# Mutating a minibinder against a WapI family immunity protein

Our target was a WapI family immunity protein from Gammaproteobacteria.

Target sequence: MHNMQIVKIGLNSEFLKLEIPSEFSSEGWAQISAEINTNNFHGNISPWIEDADVYNFFNSLEELYKSLKGTASFEPREEQFTFKLEAKSGGHIEVAGAAWSEACYGSKLEFCFLLDQTFLSEPLKRLELLVSQLKANA

Starting binder: SFRRQVSDLAERYRHVKQRLSRAQAYADSLERQLAAAAGGSRRVRQRLERQLRRAQKFIRLYQRRLRRIADRFEEVMAEHAQ

Backbone model:
Amino acid sequence: MHNMQIVKIGLNSEFLKLEIPSEFSSEGWAQISAEINTNNFHGNISPWIEDADVYNFFNSLEELYKSLKGTASFEPREEQFTFKLEAKSGGHIEVAGAAWSEACYGSKLEFCFLLDQTFLSEPLKRLELLVSQLKANA
Amino acid sequence: SFRRQVSDLAERYRHVKQRLSRAQAYADSLERQLAAAAGGSRRVRQRLERQLRRAQKFIRLYQRRLRRIADRFEEVMAEHAQ
Repeated sequence: MHNMQIVKIGLNSEFLKLEIPSEFSSEGWAQISAEINTNNFHGNISPWIEDADVYNFFNSLEELYKSLKGTASFEPREEQFTFKLEAKSGGHIEVAGAAWSEACYGSKLEFCFLLDQTFLSEPLKRLELLVSQLKANA
Repeated sequence: SFRRQVSDLAERYRHVKQRLSRAQAYADSLERQLAAAAGGSRRVRQRLERQLRRAQKFIRLYQRRLRRIADRFEEVMAEHAQ
């Protein structure tokens, strides 16, 4: 009976999607669902992340959205699913990252796609809600 | 509850221990491949060395995580005894 928040970046056939529980373990860890779909490639993995990974990504995404400069990064220490959003000219955002079939080794899917900065508002709102829930549940 | 805390900690301990064991086995395999590649292609040896460094990084991470879980277990036991 875990409440899950869905953070989706991108749309249609080019997106990544995180399903993140609003409650982490007492050590600050949670297993999430991470889905990547791009250019005839699809991956779905269940990495473990730390609550700080959510806070750090939210803070950097908020800054990226407000300034339209720099990068926002999701970089859990296990590196099973990582990505960065980088501001480009013309209001474009480049999403680039990697998904490993296992945390230490295995198959690697590297991905890259573009989106318009206007599509960042929804995932930012979902992350903001998630951060609020994580703090209330801590 | 105390029982749920202990159960959750035990489950996470087993999970991290499995990942550590897999990383150690992978590192052992890479060391054997490096030994077999002695005097061979530099490109192959450099690739294996990068993979080995990555495996060793995760071995250290998992060892630290196991220590944190063990510490947390001791804290939970001490709180329950009060």

Every structure and binding effect here was inferred by computation, not observed in an experiment.

## Mutant 1

We began with binder Arg65 to Asp, in helix 2, which was predicted to be highly beneficial for binding. The arginine had rested on target Trp29 and paired with Glu50 and Glu78, but it also sat near the target's positive Arg77. Aspartate gave up those contacts for a salt bridge to Arg77, and binder Asp8 gained hydrogen bonds to target Ser26. Turning repulsion into attraction probably helped, and this became the running best.

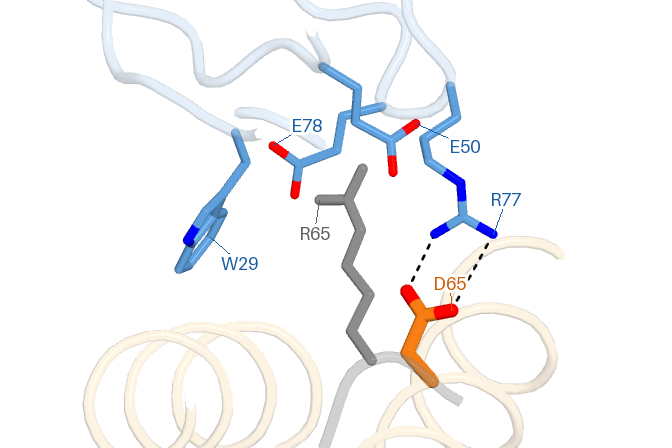
Arg65 to Asp beside target Trp29, Glu50, Arg77 and Glu78, with the old side chain gray, the new one orange and the target's residues blue. The close-ups each come from a single predicted structure, whose polar contacts are dashed; the text goes by what most predictions agree on, which may be fewer bonds.

## Mutant 2

The Gln46 to Arg change, in helix 2, was roughly neutral for predicted binding. Neither side chain made lasting contact with the target, so the added charge had no evident partner. We kept the running best.

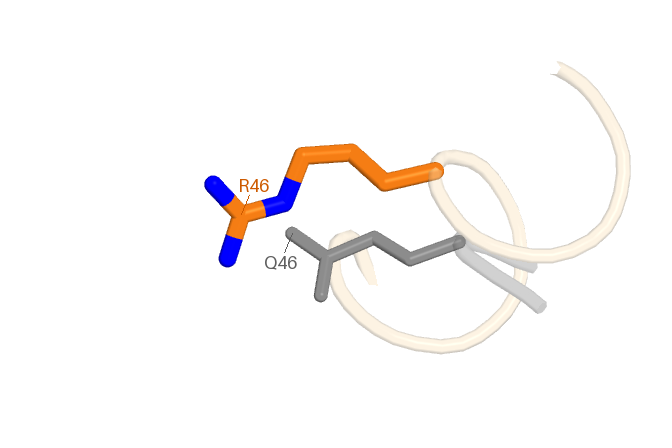
Gln46 to Arg, with no target residue near enough to draw.

## Mutant 3

With Leu9 to Lys, Arg12 to Tyr, Arg22 to Lys and Phe58 to Leu in place, the target was predicted to be engaged worse than by the running best. In helix 1, Lys9 added a salt bridge to target Glu27, while Tyr12 traded one with Glu50 for a hydrogen bond to Arg77. Lys22 lost its pairing with target Glu102, and the smaller Leu58, in helix 2, no longer lay against Glu79. The losses may have outweighed the gains, and none of these mutations was kept.

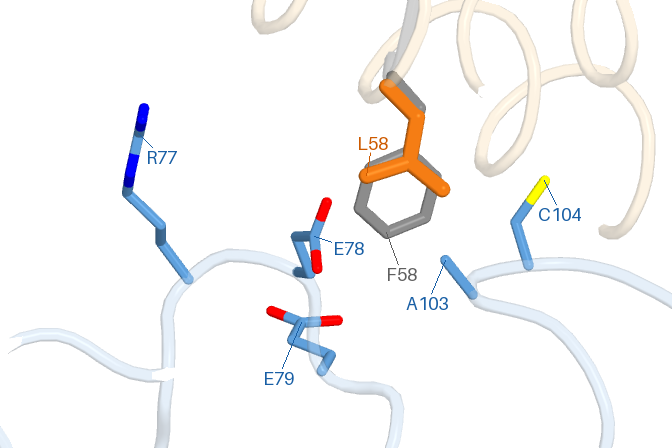
Phe58 to Leu, with target Glu78, Glu79 and Cys104.

## Mutant 4

Against the running best, the binder's Glu79 to Arg variant about tied on predicted affinity. This helix 2 position stayed off the interface with either charge. Binder Glu11 settled against target Trp29, without apparent benefit, and the mutation was dropped.

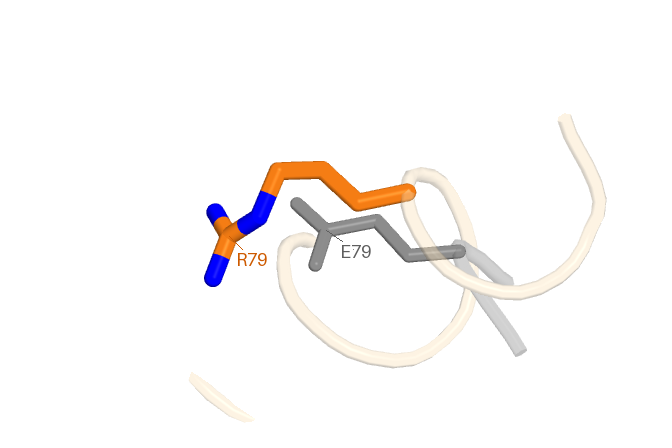
Binder Glu79 to Arg, too far from the target for any of its residues to appear.

## Mutant 5

Next came Arg12 to Met, Lys57 to Arg, Phe58 to His and Arg68 to Tyr, and predicted engagement with the target intensified. Binder Arg12 and Arg68 had both been close to target Arg77. Met12 gave up the Glu50 salt bridge but nestled against target Glu27 and Trp29, while Tyr68 hydrogen-bonded to Glu27. Arg57 preserved the salt bridge to target Glu79, and His58 added a hydrogen bond to the Glu78 backbone.

Removing more positive charge near Arg77 plausibly helped, though we could not credit any single mutation. The whole set entered the running best.

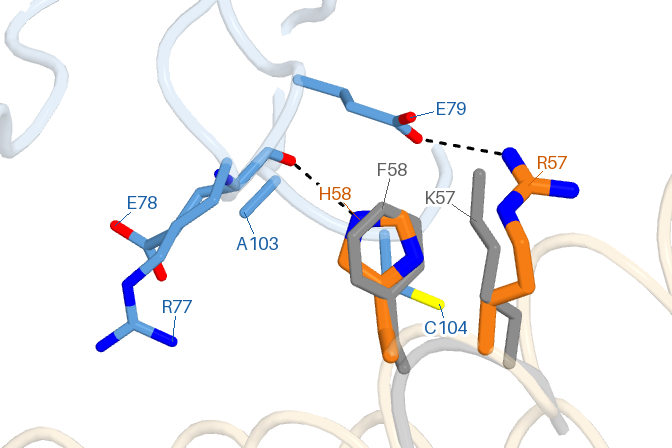
Phe58 to His and Lys57 to Arg, with target Glu78, Glu79 and Cys104.

## Mutant 6

Tyr13 to Leu, Lys17 to Arg and Gln18 to His rendered the binder more potent in the predictions. Yet none of these helix 1 positions held a contact with the target, before or after. Elsewhere, binder Arg54 came to rest on target Cys104, and His58 moved its hydrogen bond from the Glu78 backbone to Glu79. The effect may have been indirect; the contacts did not really explain it. This became the running best.

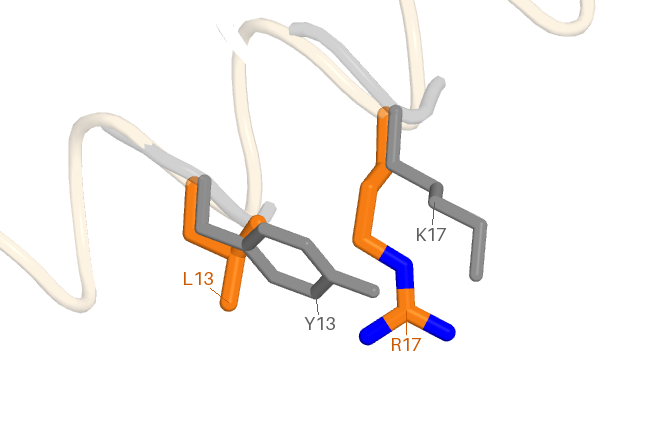
Tyr13 to Leu and Lys17 to Arg, with no target residue in drawing range.

## Mutant 7

For predicted binding, the combination of Asp8 to Asn, Glu11 to Asp, His15 to Asn and Asp65 to Glu was severely detrimental. Previously, binder Asp8 had hydrogen-bonded to target Ser26, Glu11 and His15 had leaned on Trp48, His15 had bonded to Glu78, and Asp65 had paired with Arg77. The mutant could not be placed reliably on the target, so we could not tell which contacts failed. Each swap looked mild, but together they altered much of the interface, and we discarded them.

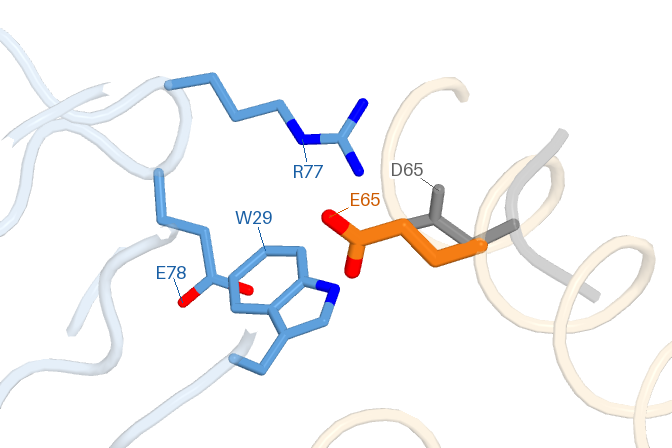
Asp65 to Glu, with target Trp29, Arg77 and Glu78.

## Mutant 8

The Gln5 to Lys change made little difference to computed binding. Both side chains only grazed target Ser26 from helix 1, suggesting that this position contributed little. The running best stood.

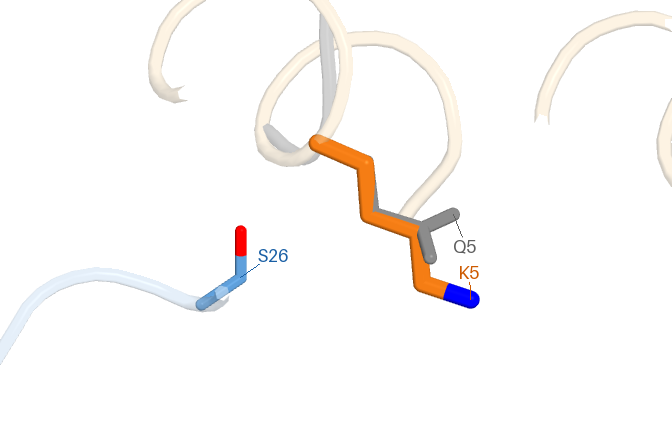
Gln5 to Lys beside target Ser26.

## Mutant 9

With Arg57 to Met, Leu61 to Ile and Asp65 to Glu, all in helix 2, modelled engagement was far worse than with the running best. Uncharged Met57 lost the salt bridge to target Glu79, while Ile61 moved against Arg77. Glu65 still paired with target Arg77 and now touched Trp29, but its longer side chain put negative charge near Glu78. That repulsion and the missing salt bridge were both plausible causes. We kept none of these mutations.

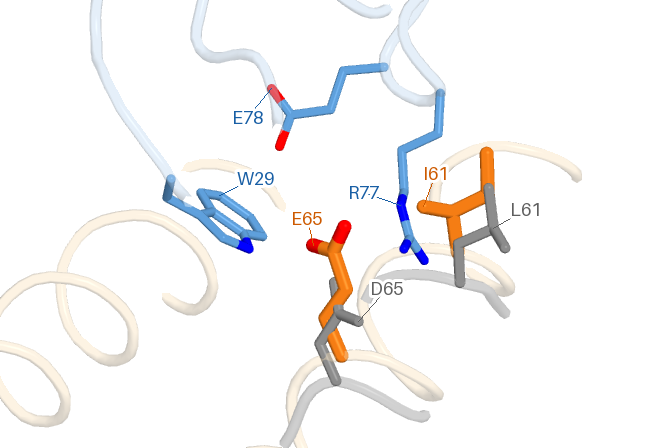
Asp65 to Glu and Leu61 to Ile, with target Trp29, Arg77 and Glu78.

## Mutant 10

The variant combining Asp8 to Asn, Arg22 to Asp, Tyr62 to Glu and Asp65 to Phe lost heavily on predicted affinity. No trustworthy binding arrangement emerged, leaving us to reason from the old contacts. Binder Arg22 had paired with target Glu102 and Tyr62 had hydrogen-bonded to Glu78, so acids at those positions risked repulsion. Phe65 could not form a salt bridge with target Arg77, and Asn8 removed the charge beside Ser26. The mutant was set aside.

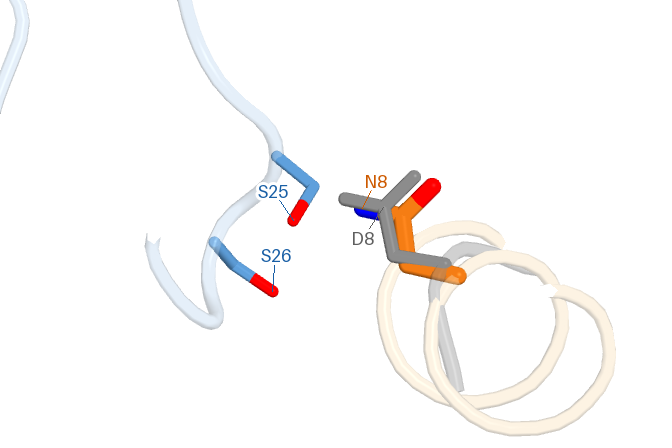
Asp8 to Asn, with target Ser25 and Ser26.

## Mutant 11

With Arg4 to Lys, Arg19 to Lys and His58 to Tyr, predicted engagement faded. Lys4, early in helix 1, lost arginine's links to target Glu23 and the Phe24 backbone. Lys19 still paired with target Glu78 but let go of Gln80 and Ala103. Tyr58 exchanged the Glu79 hydrogen bond for bonds to the target's Glu78 and Ala103 backbone, while binder His15 and Arg54 also shed contacts. Lysine's smaller bonding repertoire or tyrosine's bulk may have mattered, and we retained the running best.

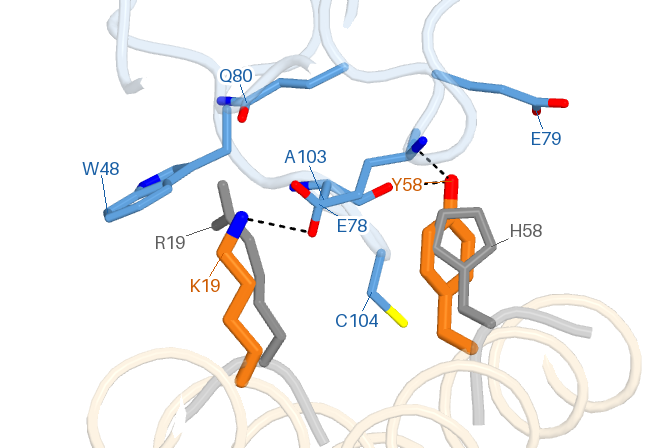
His58 to Tyr and Arg19 to Lys, with target Glu78, Glu79, Gln80 and Ala103.

## Mutant 12

Arg4 to Leu, Leu9 to Ile, Ala23 to Asp and Arg54 to Glu rendered the binder far less potent in the modelling. Leu4 and Ile9 fell out of contact with the target, and Asp23 merely brushed its Ala103 to Tyr105 stretch. From helix 2, Arg54 had paired with target Glu79, lain against Trp100 and Cys104, and hydrogen-bonded to the nearby backbone. Glu54 lost all this and put like charge beside Glu79, making it the leading suspect, though it was never tested alone. Nothing carried forward.

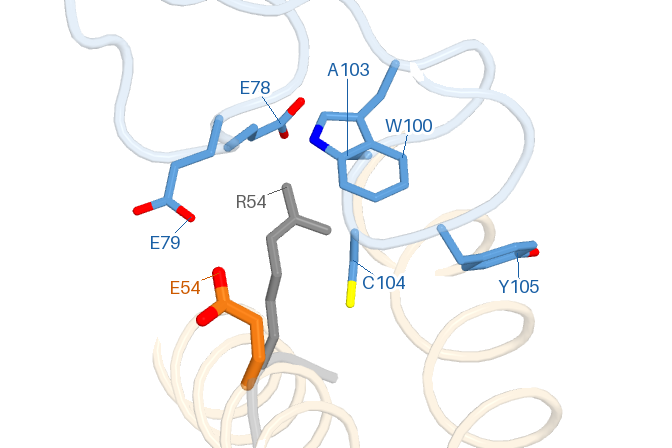
Arg54 to Glu, with target Glu79, Trp100, Ala103 and Cys104.

## Mutant 13

For predicted binding, Arg19 to Gly was about neutral. Glycine gave up the salt bridge to target Glu78 and the contacts with Gln80 and Ala103. Binder His15 and His58 made new contacts with Glu78, perhaps compensating. A well-connected side chain had thus appeared dispensable, although the running best kept it.

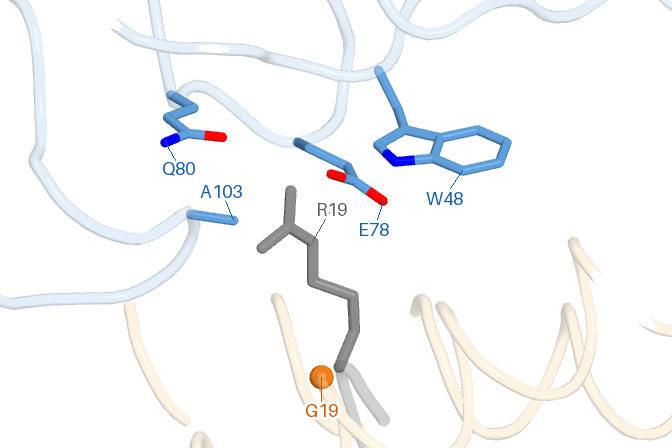
Arg19 to Gly, with target Glu78, Gln80 and Ala103.

## Mutant 14

Combining Asp8 to Asn, Leu9 to Val, Arg19 to Tyr and Arg22 to Met hurt predicted binding. Asn8 still bonded to target Ser26, but no longer to its backbone, and Val9 stayed on Glu27. Tyr19 left target Glu78 to hydrogen-bond with Glu102 and lie along Ala103 to Tyr105. Met22 kept touching Tyr105 but lost the Glu102 salt bridge. Binder Arg4 also released the target's Phe24 backbone, so a looser hold on that loop may have contributed. These mutations were dropped.

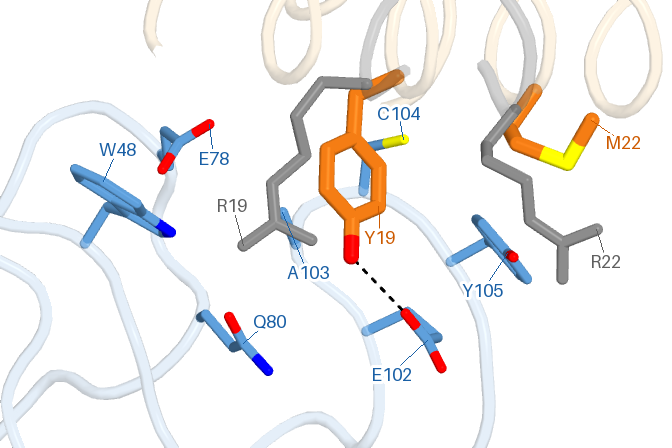
Arg19 to Tyr and Arg22 to Met, with target Glu78, Glu102 and Tyr105.

## Mutant 15

With Leu61 to Gln in place, the target was predicted to be engaged about as well as by the running best. Both residues only skimmed target Arg77, so polarity seemed to matter little here. Leucine stayed.

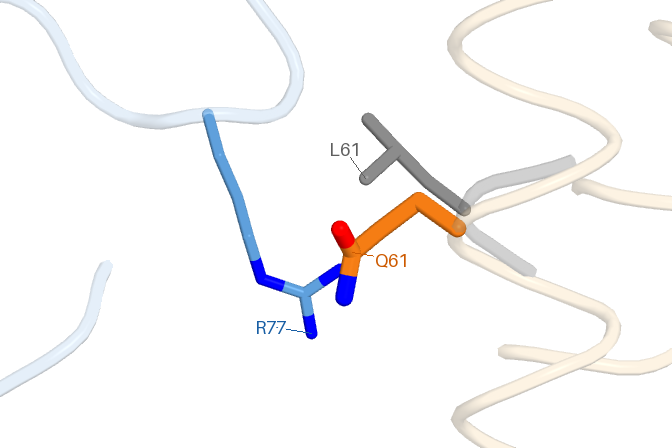
Leu61 to Gln beside target Arg77.

## Mutant 16

The variant with Arg4 to Gln, Arg19 to Asn, Arg22 to Ser and Tyr62 to Phe roughly tied on predicted affinity. The binder lost salt bridges to target Glu23, Glu78 and Glu102, although Asn19 hydrogen-bonded to Glu78 and Ser22 still touched Tyr105. Phe62 stayed against target Glu78 without tyrosine's hydrogen bond. New packing by binder His15 on Glu78 and Val16 on Trp29 may have compensated. The tie cautioned against blaming earlier losses on these arginines alone, and the running best was unchanged.

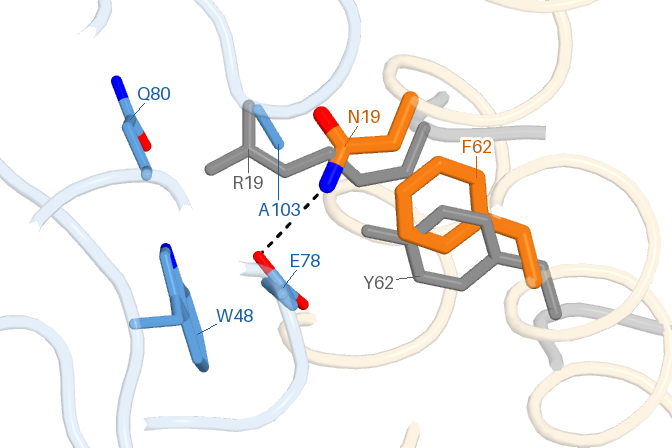
Arg19 to Asn and Tyr62 to Phe, with target Glu78, Gln80 and Ala103.

## What the predictions favored

The overall best was mutant 6, which included the mutations of mutants 1 and 5. It had a confidently modelled interface and was predicted to bind far better than the starting design.

Final binder: SFRRQVSDLAEMLRHVRHRLSRAQAYADSLERQLAAAAGGSRRVRQRLERQLRRAQRHIRLYQRDLRYIADRFEEVMAEHAQ

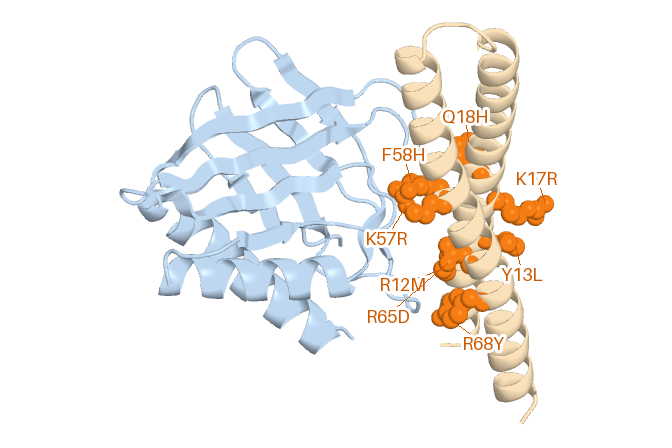
The final complex, with the target pale blue, the binder pale orange and side chains that differ from the start as orange spheres.

Above all, the predictions favored matching charge locally. The target's site was largely acidic, but its Arg77 called for a short acid at binder position 65, the only improvement traced to a single mutation. Uncharged Met12 and Tyr68 suited the neighboring surface around target Glu27, though they arrived in a group.

The other preferences also rested on grouped mutations or modelled contacts. Binder Arg54 and Arg57 supplied positive charge to target Glu79, with His58 fitting alongside. Asp8 hydrogen-bonded to target Ser26, while the rings of His15, Tyr26 and Tyr62 lay against target Trp48, Tyr105 and Glu78, respectively. Binder positions 5, 19 and 61 tolerated the single mutations tried, and arginines 4, 19 and 22 could be replaced together in one combination.

The predictions argued against crowding target Arg77 with positive charge, lengthening binder Asp65 to glutamate, and placing acids opposite the target's glutamates, particularly at binder position 54.